# Reshaping a minibinder for a Fido domain protein

The starting design is a 93-residue minibinder that lays three strands against a largely helical surface of its target, a Fido domain-containing protein from Microbacteriaceae. All structures and binding effects here are computed predictions, not experimental measurements.

Target: MTEFLDPEDVEALLDEEGFHYKDGARGRNLLLSALAAPMPVFGEDVHPTLDEKAAVLLLAVMRNHALADGNKRLAWLVTAAFLELNGVDLVVDDVDGADRFLRSVASGGVALGDVAKWVRERMHPIA

Starting binder: MEVDEEDFTPGGRGLLDDPELRAEFRELAEEAIREEAAEELGEPDLDAFEVSIQSAVVLYSEKTNSVLLVVQALVEYEGREYFINAMAATPLN

Folding the sequences together gives this model.
Amino acid sequence: MTEFLDPEDVEALLDEEGFHYKDGARGRNLLLSALAAPMPVFGEDVHPTLDEKAAVLLLAVMRNHALADGNKRLAWLVTAAFLELNGVDLVVDDVDGADRFLRSVASGGVALGDVAKWVRERMHPIA
Amino acid sequence: MEVDEEDFTPGGRGLLDDPELRAEFRELAEEAIREEAAEELGEPDLDAFEVSIQSAVVLYSEKTNSVLLVVQALVEYEGREYFINAMAATPLN
């Protein structure tokens, strides 16, 4: 069974890390929608595999621009946290390559399927 | 309908248990995405888009007894894929 992030835990993370919404309640509502992306959509499991769920979460956080600053860092943190809840480490050996990839996601140059592939290649079961 | 987005909270999720509301909200969500895509992509024909909803959150305002849908979708248009978000508000009767 898939475990999903609790929005209250993510909001606590925002406070701890000094993140701020770009546009008040609109930013909060965009983040809530992004965090819900792995969940069923109108009762349908649109993203049936863990890599697809992680990908849509990453893409949604990156593209919603909910924060004034740090959207890329938040997208990384929440995607890694989501996978860890589900028994998977997200492992990145090439930090500069990951940064370039995330910038491409932010600019709209990467399709969802490409994000899922990128994530799947870096997923490692925990123990 | 003019809304104050600050008034909305995640309390609307249970409304999706009603299959008629779920269907109504899905149609409203799709329309919102098509309208946003039309504006962003400069295409006035809303039927030109192939829409796949990727995320939908149902937020509720007790103050106005209304719902705010916050939606994200993949939109295919002229062989390209776009990630579009939209919001739509509707009153509950």

At the center, binder S55 and Q72 hydrogen-bond to target S33. On one side, target loop residue F42 nestles among the binder's helices and first strand. On the other, the binder's N-terminal loop reaches target A25, R26 and R28.

Each mutant is built on and compared with the baseline, the best design so far. Substitutions always refer to the binder.

## V57T + L59F + Q72T

Q: What does V57T + L59F + Q72T do to the strands?

A: It gives a poorer predicted binder, so the baseline stays. T57 adds a hydrogen bond to target S33 and F59 reaches target L32, but the shorter T72 loses glutamine's bonds to target S33 and N64. Binder E5 also loses its salt bridge to target R26. No single substitution can be blamed.

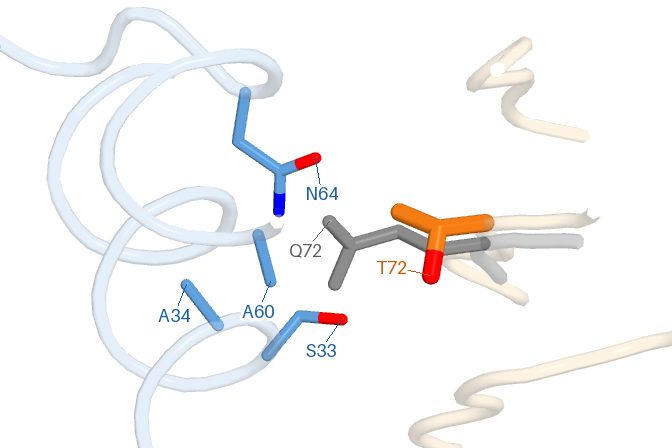
Q72T beside target S33 and N64, with the old side chain gray, the new one orange and target residues blue. These views use one predicted model apiece and draw its polar contacts as dashes; only those that persist from model to model count as bonds in the text.

## E6R + L59F

Q: How does L59F fare alongside E6R?

A: The predicted effect is negative, and neither is kept. Binder position 6 still touches target A25, and F59 again reaches target L32. Hydrogen bonds disappear from binder F8 to target R28 and from binder S55 to the target S33 side chain, suggesting a disturbed fit.

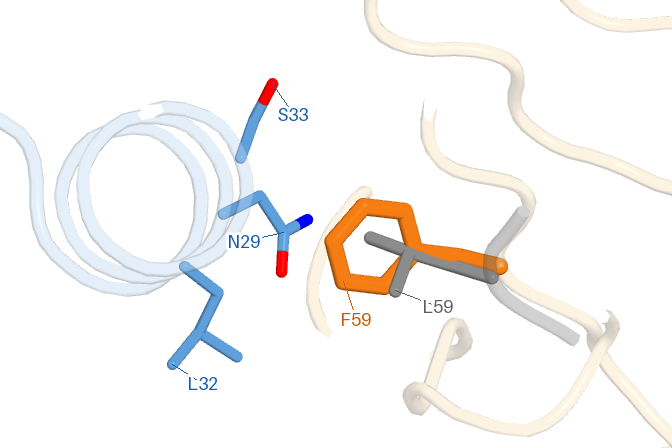
L59F with target N29, L32 and S33.

## L74F

Q: What happens when L74F puts a ring on the second strand?

A: This mutant is a better predicted binder and becomes the baseline. Leucine touches only target L112, whereas phenylalanine spans target L59 and L112, probably burying more hydrophobic surface. Elsewhere, binder R26 gains a salt bridge to target E44.

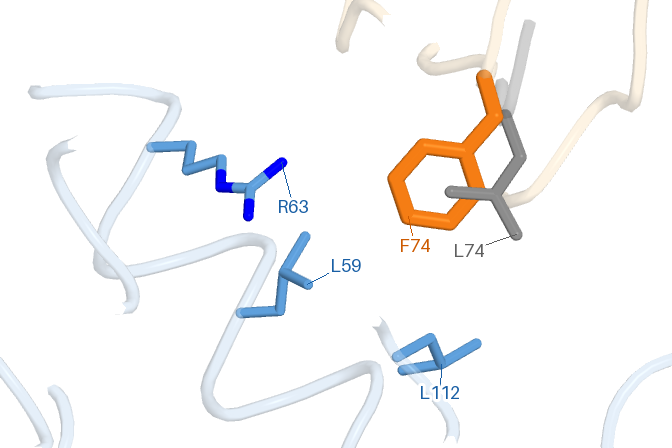
L74F with target L59, R63 and L112.

## M1Q

Q: Does M1Q matter at the N-terminus?

A: The predicted effect is neutral, and the baseline stands. Neither side chain makes lasting contact with the target.

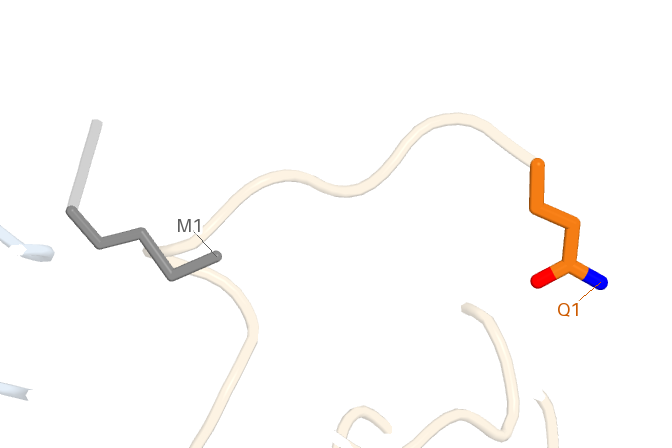
M1Q, with the old binder overlaid on the new pose and no target residue near enough to draw.

## S55V

Q: What does S55V do in the first strand?

A: It is predicted to be severely damaging and is dropped. Valine still lies against target S33 and A37, but has no hydroxyl to bond with that serine's backbone and side chain. Covering those polar groups without offering a partner is probably costly.

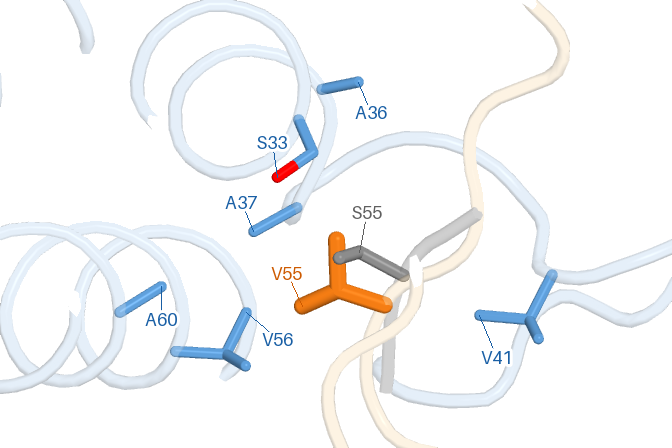
S55V with target S33, A36 and A37.

## V67A + F74L

Q: How does the second strand respond to V67A + F74L?

A: The mutant is less likely to bind, by the model, so F74 stays. Binder position 67 has no stable target contact either way, while leucine at 74 gives up target L59. This agrees with the effect of L74F alone.

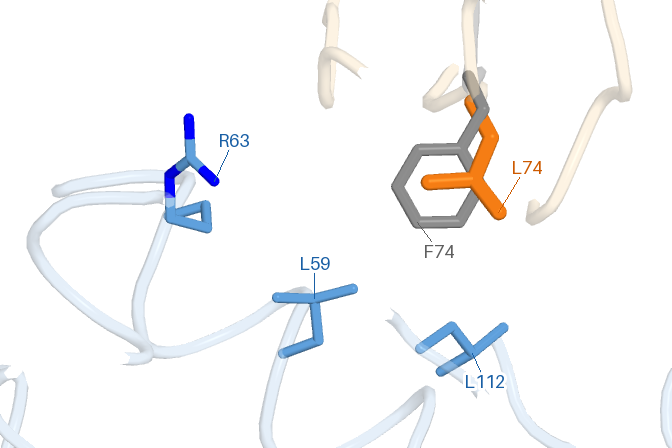
F74L with target L59, R63 and L112.

## V57L

Q: What comes of enlarging a first-strand side chain with V57L?

A: It is predicted to be tolerated, without displacing the baseline. Leucine keeps valine's contact with target S33 and adds target L32, so an extra contact need not bring an advantage.

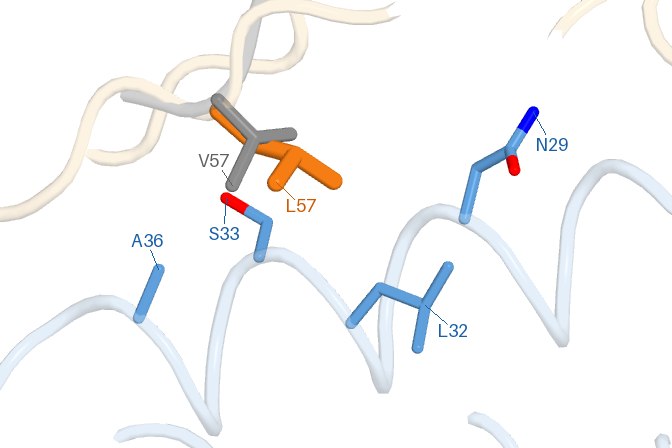
V57L with target L32 and S33.

## N85T

Q: How does N85T affect the third strand?

A: Predicted binding is about the same, and N85 stays. Asparagine rests against target L30, while threonine only grazes target L30 and N64. A new hydrogen bond from binder Q72 to the target A34 backbone may compensate.

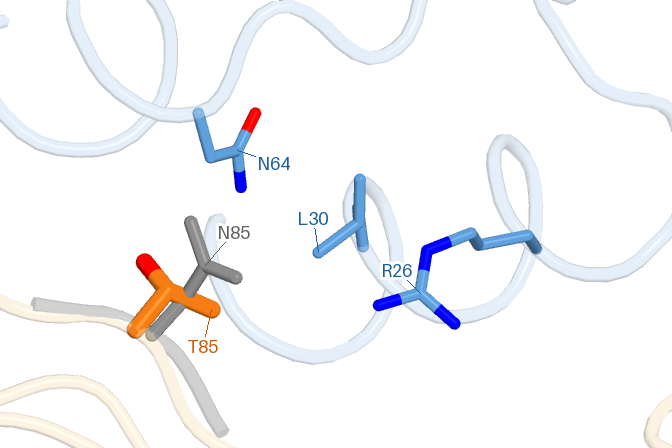
N85T with target R26, L30 and N64.

## G11D + Q72T + F83L

Q: What is the combined effect of G11D + Q72T + F83L?

A: The model sees little difference, and none is carried forward. Here T72 hydrogen-bonds to target S33 and N64, unlike in the first mutant, so its reach seems to depend on context. L83 keeps target L59 and R63 but loses target A60. Binder position 11 stays out of steady contact.

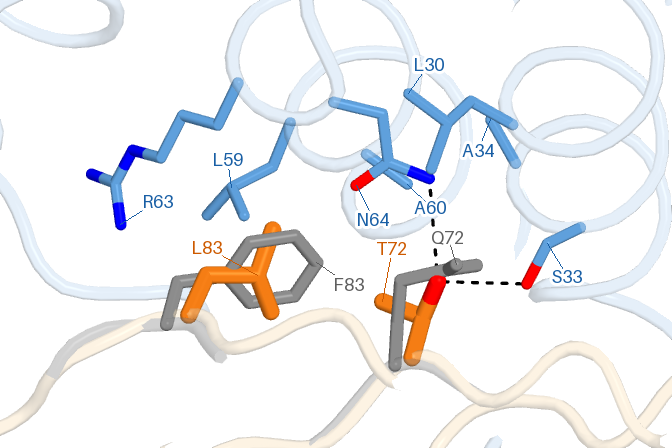
F83L and Q72T with target S33, L59, R63 and N64.

## M1Y + A56R + V57H

Q: Where does M1Y + A56R + V57H lead?

A: It yields a far poorer predicted binder and is discarded. The model cannot place it reliably, leaving no new contacts to interpret. In the baseline, binder A56 touches target F42 and binder V57 touches target S33, so larger, polar replacements may not fit.

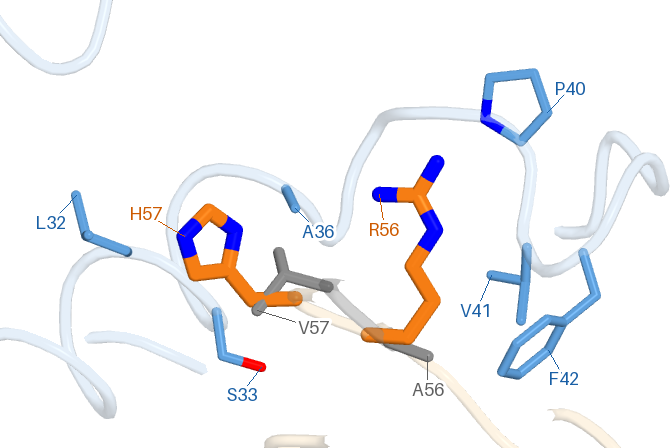
A56R and V57H with target S33, A36 and F42.

## R26K

Q: What does R26K change in the second helix?

A: The predicted effect is neutral, and arginine stays. Lysine still leans on target F42 but loses the salt bridge to target E44, suggesting that this bridge contributes little.

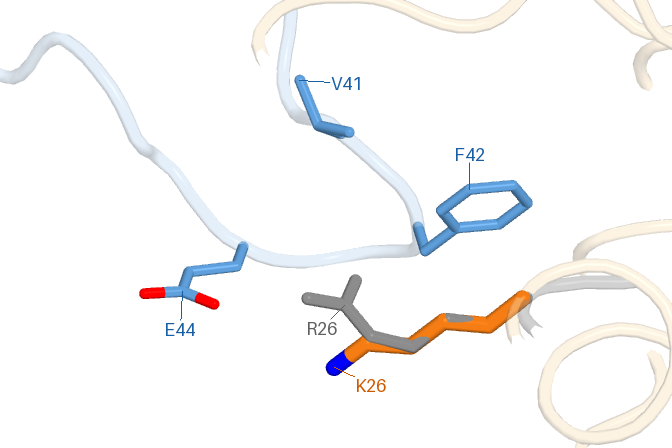
Binder R26K with target V41, F42 and E44.

## I53L + Q72M

Q: How do the strands respond to I53L + Q72M?

A: The pair is predicted to be advantageous and joins the baseline. L53 keeps target F42 while releasing target V41. M72 gives up a hydrogen bond to target S33 but fits against target S33, A60 and N64. Its flexible, nonpolar chain may fill that space better, though the two effects cannot be separated.

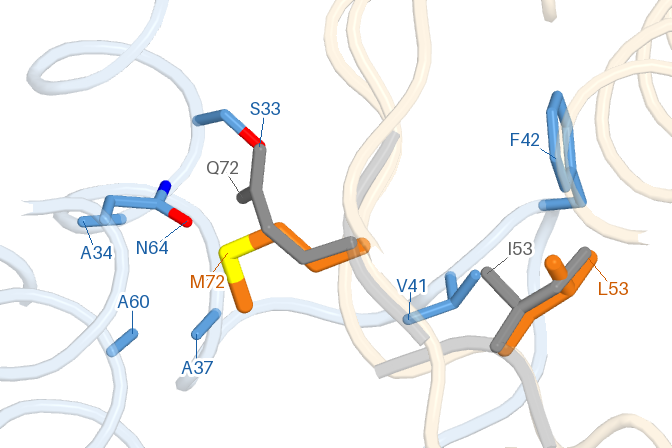
Q72M and I53L with target S33, F42, A60 and N64.

## D4N + F8Y + M87F

Q: What follows from D4N + F8Y + M87F?

A: The mutant is more likely to bind, by the model, and becomes the baseline. Binder M87 only skims target R26, N29 and L30, whereas F87 settles against target R26 and L30. In the binder loop, position 4 still lacks a stable contact and Y8 preserves the backbone bond to target R28. F87 is a plausible cause, but is not tested alone.

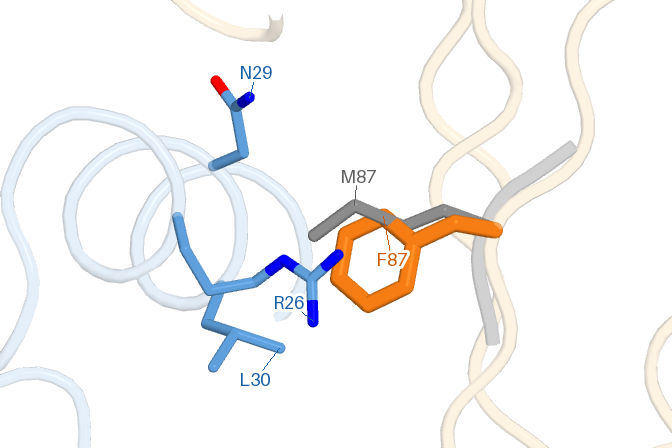
M87F with target R26, N29 and L30.

## L53I + N85L

Q: How does L53I + N85L compare with this baseline?

A: The predicted effect is strongly negative, and both are dropped. Binder position 53 shifts from target F42 to V41. L85 touches target N64 but cannot reproduce asparagine's hydrogen bond to it, and leaves target L30. Either change could contribute.

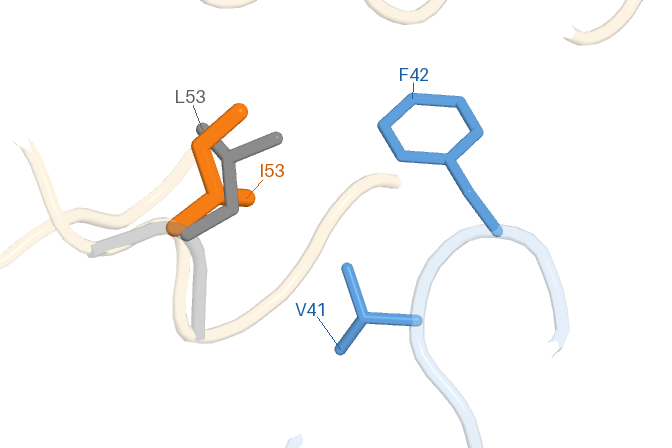
L53I with target V41 and F42.

## Y8F + L53G

Q: What does trimming side chains with Y8F + L53G do?

A: It makes a poorer predicted binder, so the baseline holds. F8 retains the backbone bond to target R28, but G53 loses target F42, as does binder F25. Hydrogen bonds from binder Q54 to target H47 and binder S55 to the target S33 backbone also vanish. Glycine may loosen the first strand.

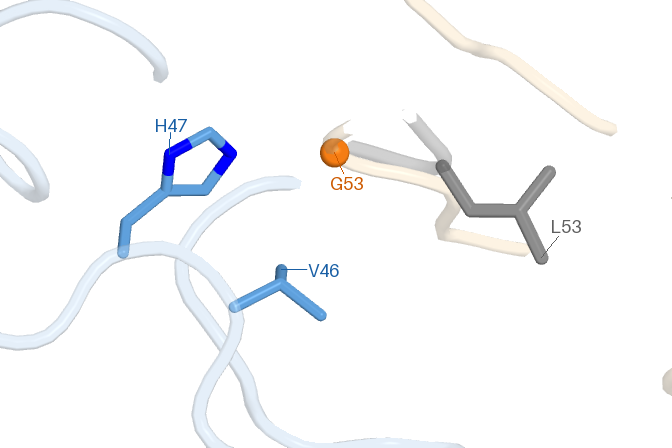
L53G with target V46 and H47, the old binder overlaid on the new pose.

## R13L + Q54M

Q: What happens when R13L + Q54M replaces polar side chains?

A: The pair is predicted to be damaging and is not kept. M54 touches target H47 without glutamine's hydrogen bond, while L13, in the first helix, loses arginine's faint contact with target M39 and P40. The missing bond is a plausible cause.

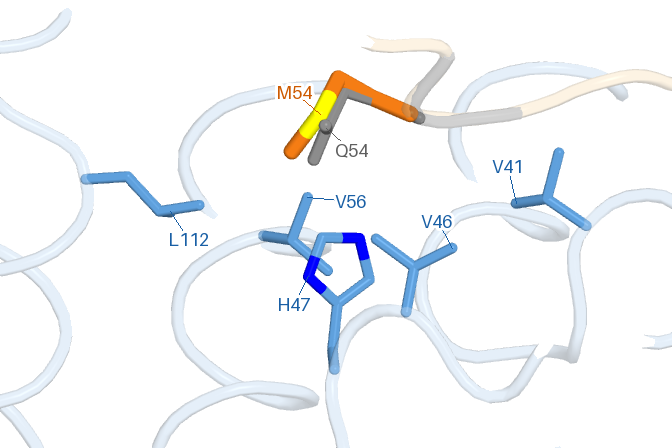
Q54M with target V41, V46 and H47.

## S55L + F87S

Q: How does S55L + F87S turn out?

A: It is far less likely to bind, by the model, and the baseline stays. L55 remains against target S33 and A37 but loses serine's hydrogen bonds, as valine does. The small S87 no longer reaches target R26 or L30, and binder N85 loses its bond to target N64.

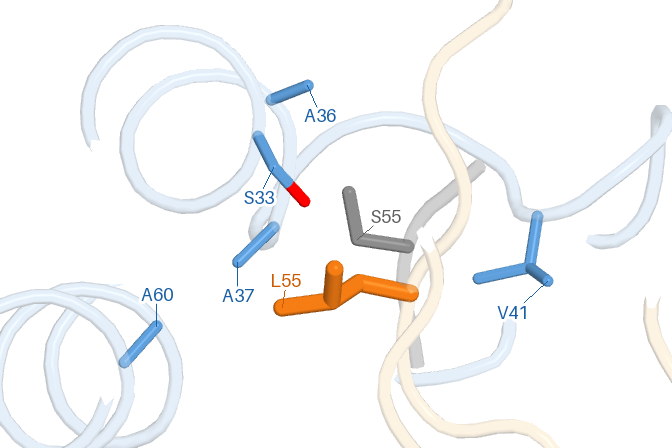
S55L with target S33, A36 and A37.

## Y8E + S55T

Q: What is the effect of Y8E + S55T?

A: The result is a much poorer predicted binder, which is set aside. T55 bonds to the backbone of target S33 but no longer to its side chain. In the binder loop, E8 lets go of target R28, and E5 loses target R26 and N29. Both regions change, so threonine's share is uncertain.

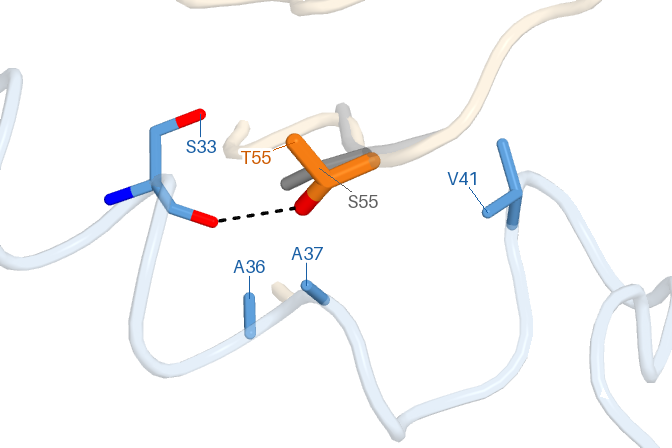
S55T with target S33, A36 and A37.

## L16Y + L59V

Q: What does L16Y + L59V do?

A: It is predicted to be highly damaging, leaving the baseline in place. Y16, in the first helix, loses target F42 and merely brushes target G43. The shorter V59 keeps only a glancing contact with target N29 and L32. Leucine's size may suit both sites.

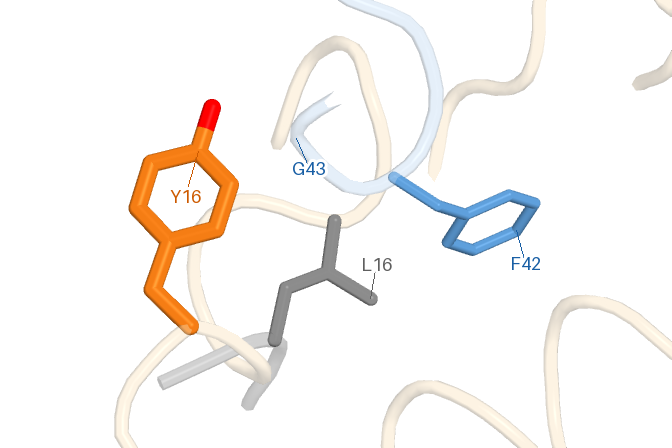
L16Y with target F42 and G43.

## The resulting design

The best design carries D4N + F8Y + I53L + Q72M + L74F + M87F. It is a far better predicted binder than the start, with a confidently modelled interface.

Final binder: MEVNEEDYTPGGRGLLDDPELRAEFRELAEEAIREEAAEELGEPDLDAFEVSLQSAVVLYSEKTNSVLLVVMAFVEYEGREYFINAFAATPLN

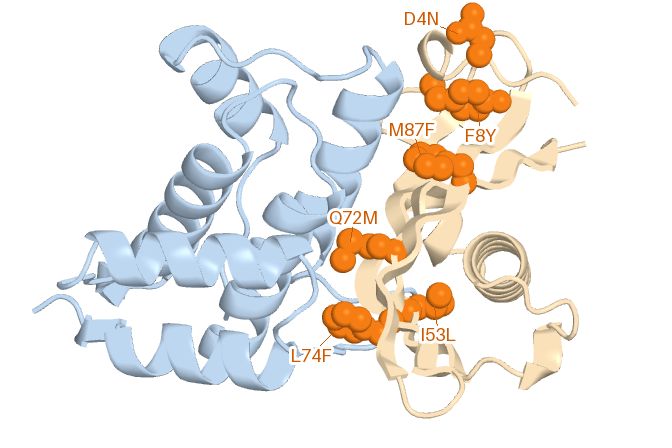
The final complex, with the target pale blue, the binder pale orange and side chains that differ from the start as orange spheres.

## What this target wants

The predictions favor a small polar center, with binder S55 bonding to both the backbone and side chain of target S33. Every mutant replacing it fares far worse in the model, although only valine is tested alone. Binder Q54 and N85 appear useful as hydrogen-bond partners for target H47 and N64, and the loop around E5 and Y8 seems worth preserving.

Around that center, the predictions favor fitted hydrophobic side chains. The clearest case is F74 against target L59 and L112. Support for F87 against target R26 and L30, and M72 against target A60, comes from combined substitutions. Target F42 appears best enclosed by binder L16, R22, F25, R26, A29, L53 and A56.

By these predictions, a design should avoid larger residues at binder position 55, stripping hydrogen-bonding groups from positions 54 and 85, and crowding or hollowing out the pocket that holds target F42.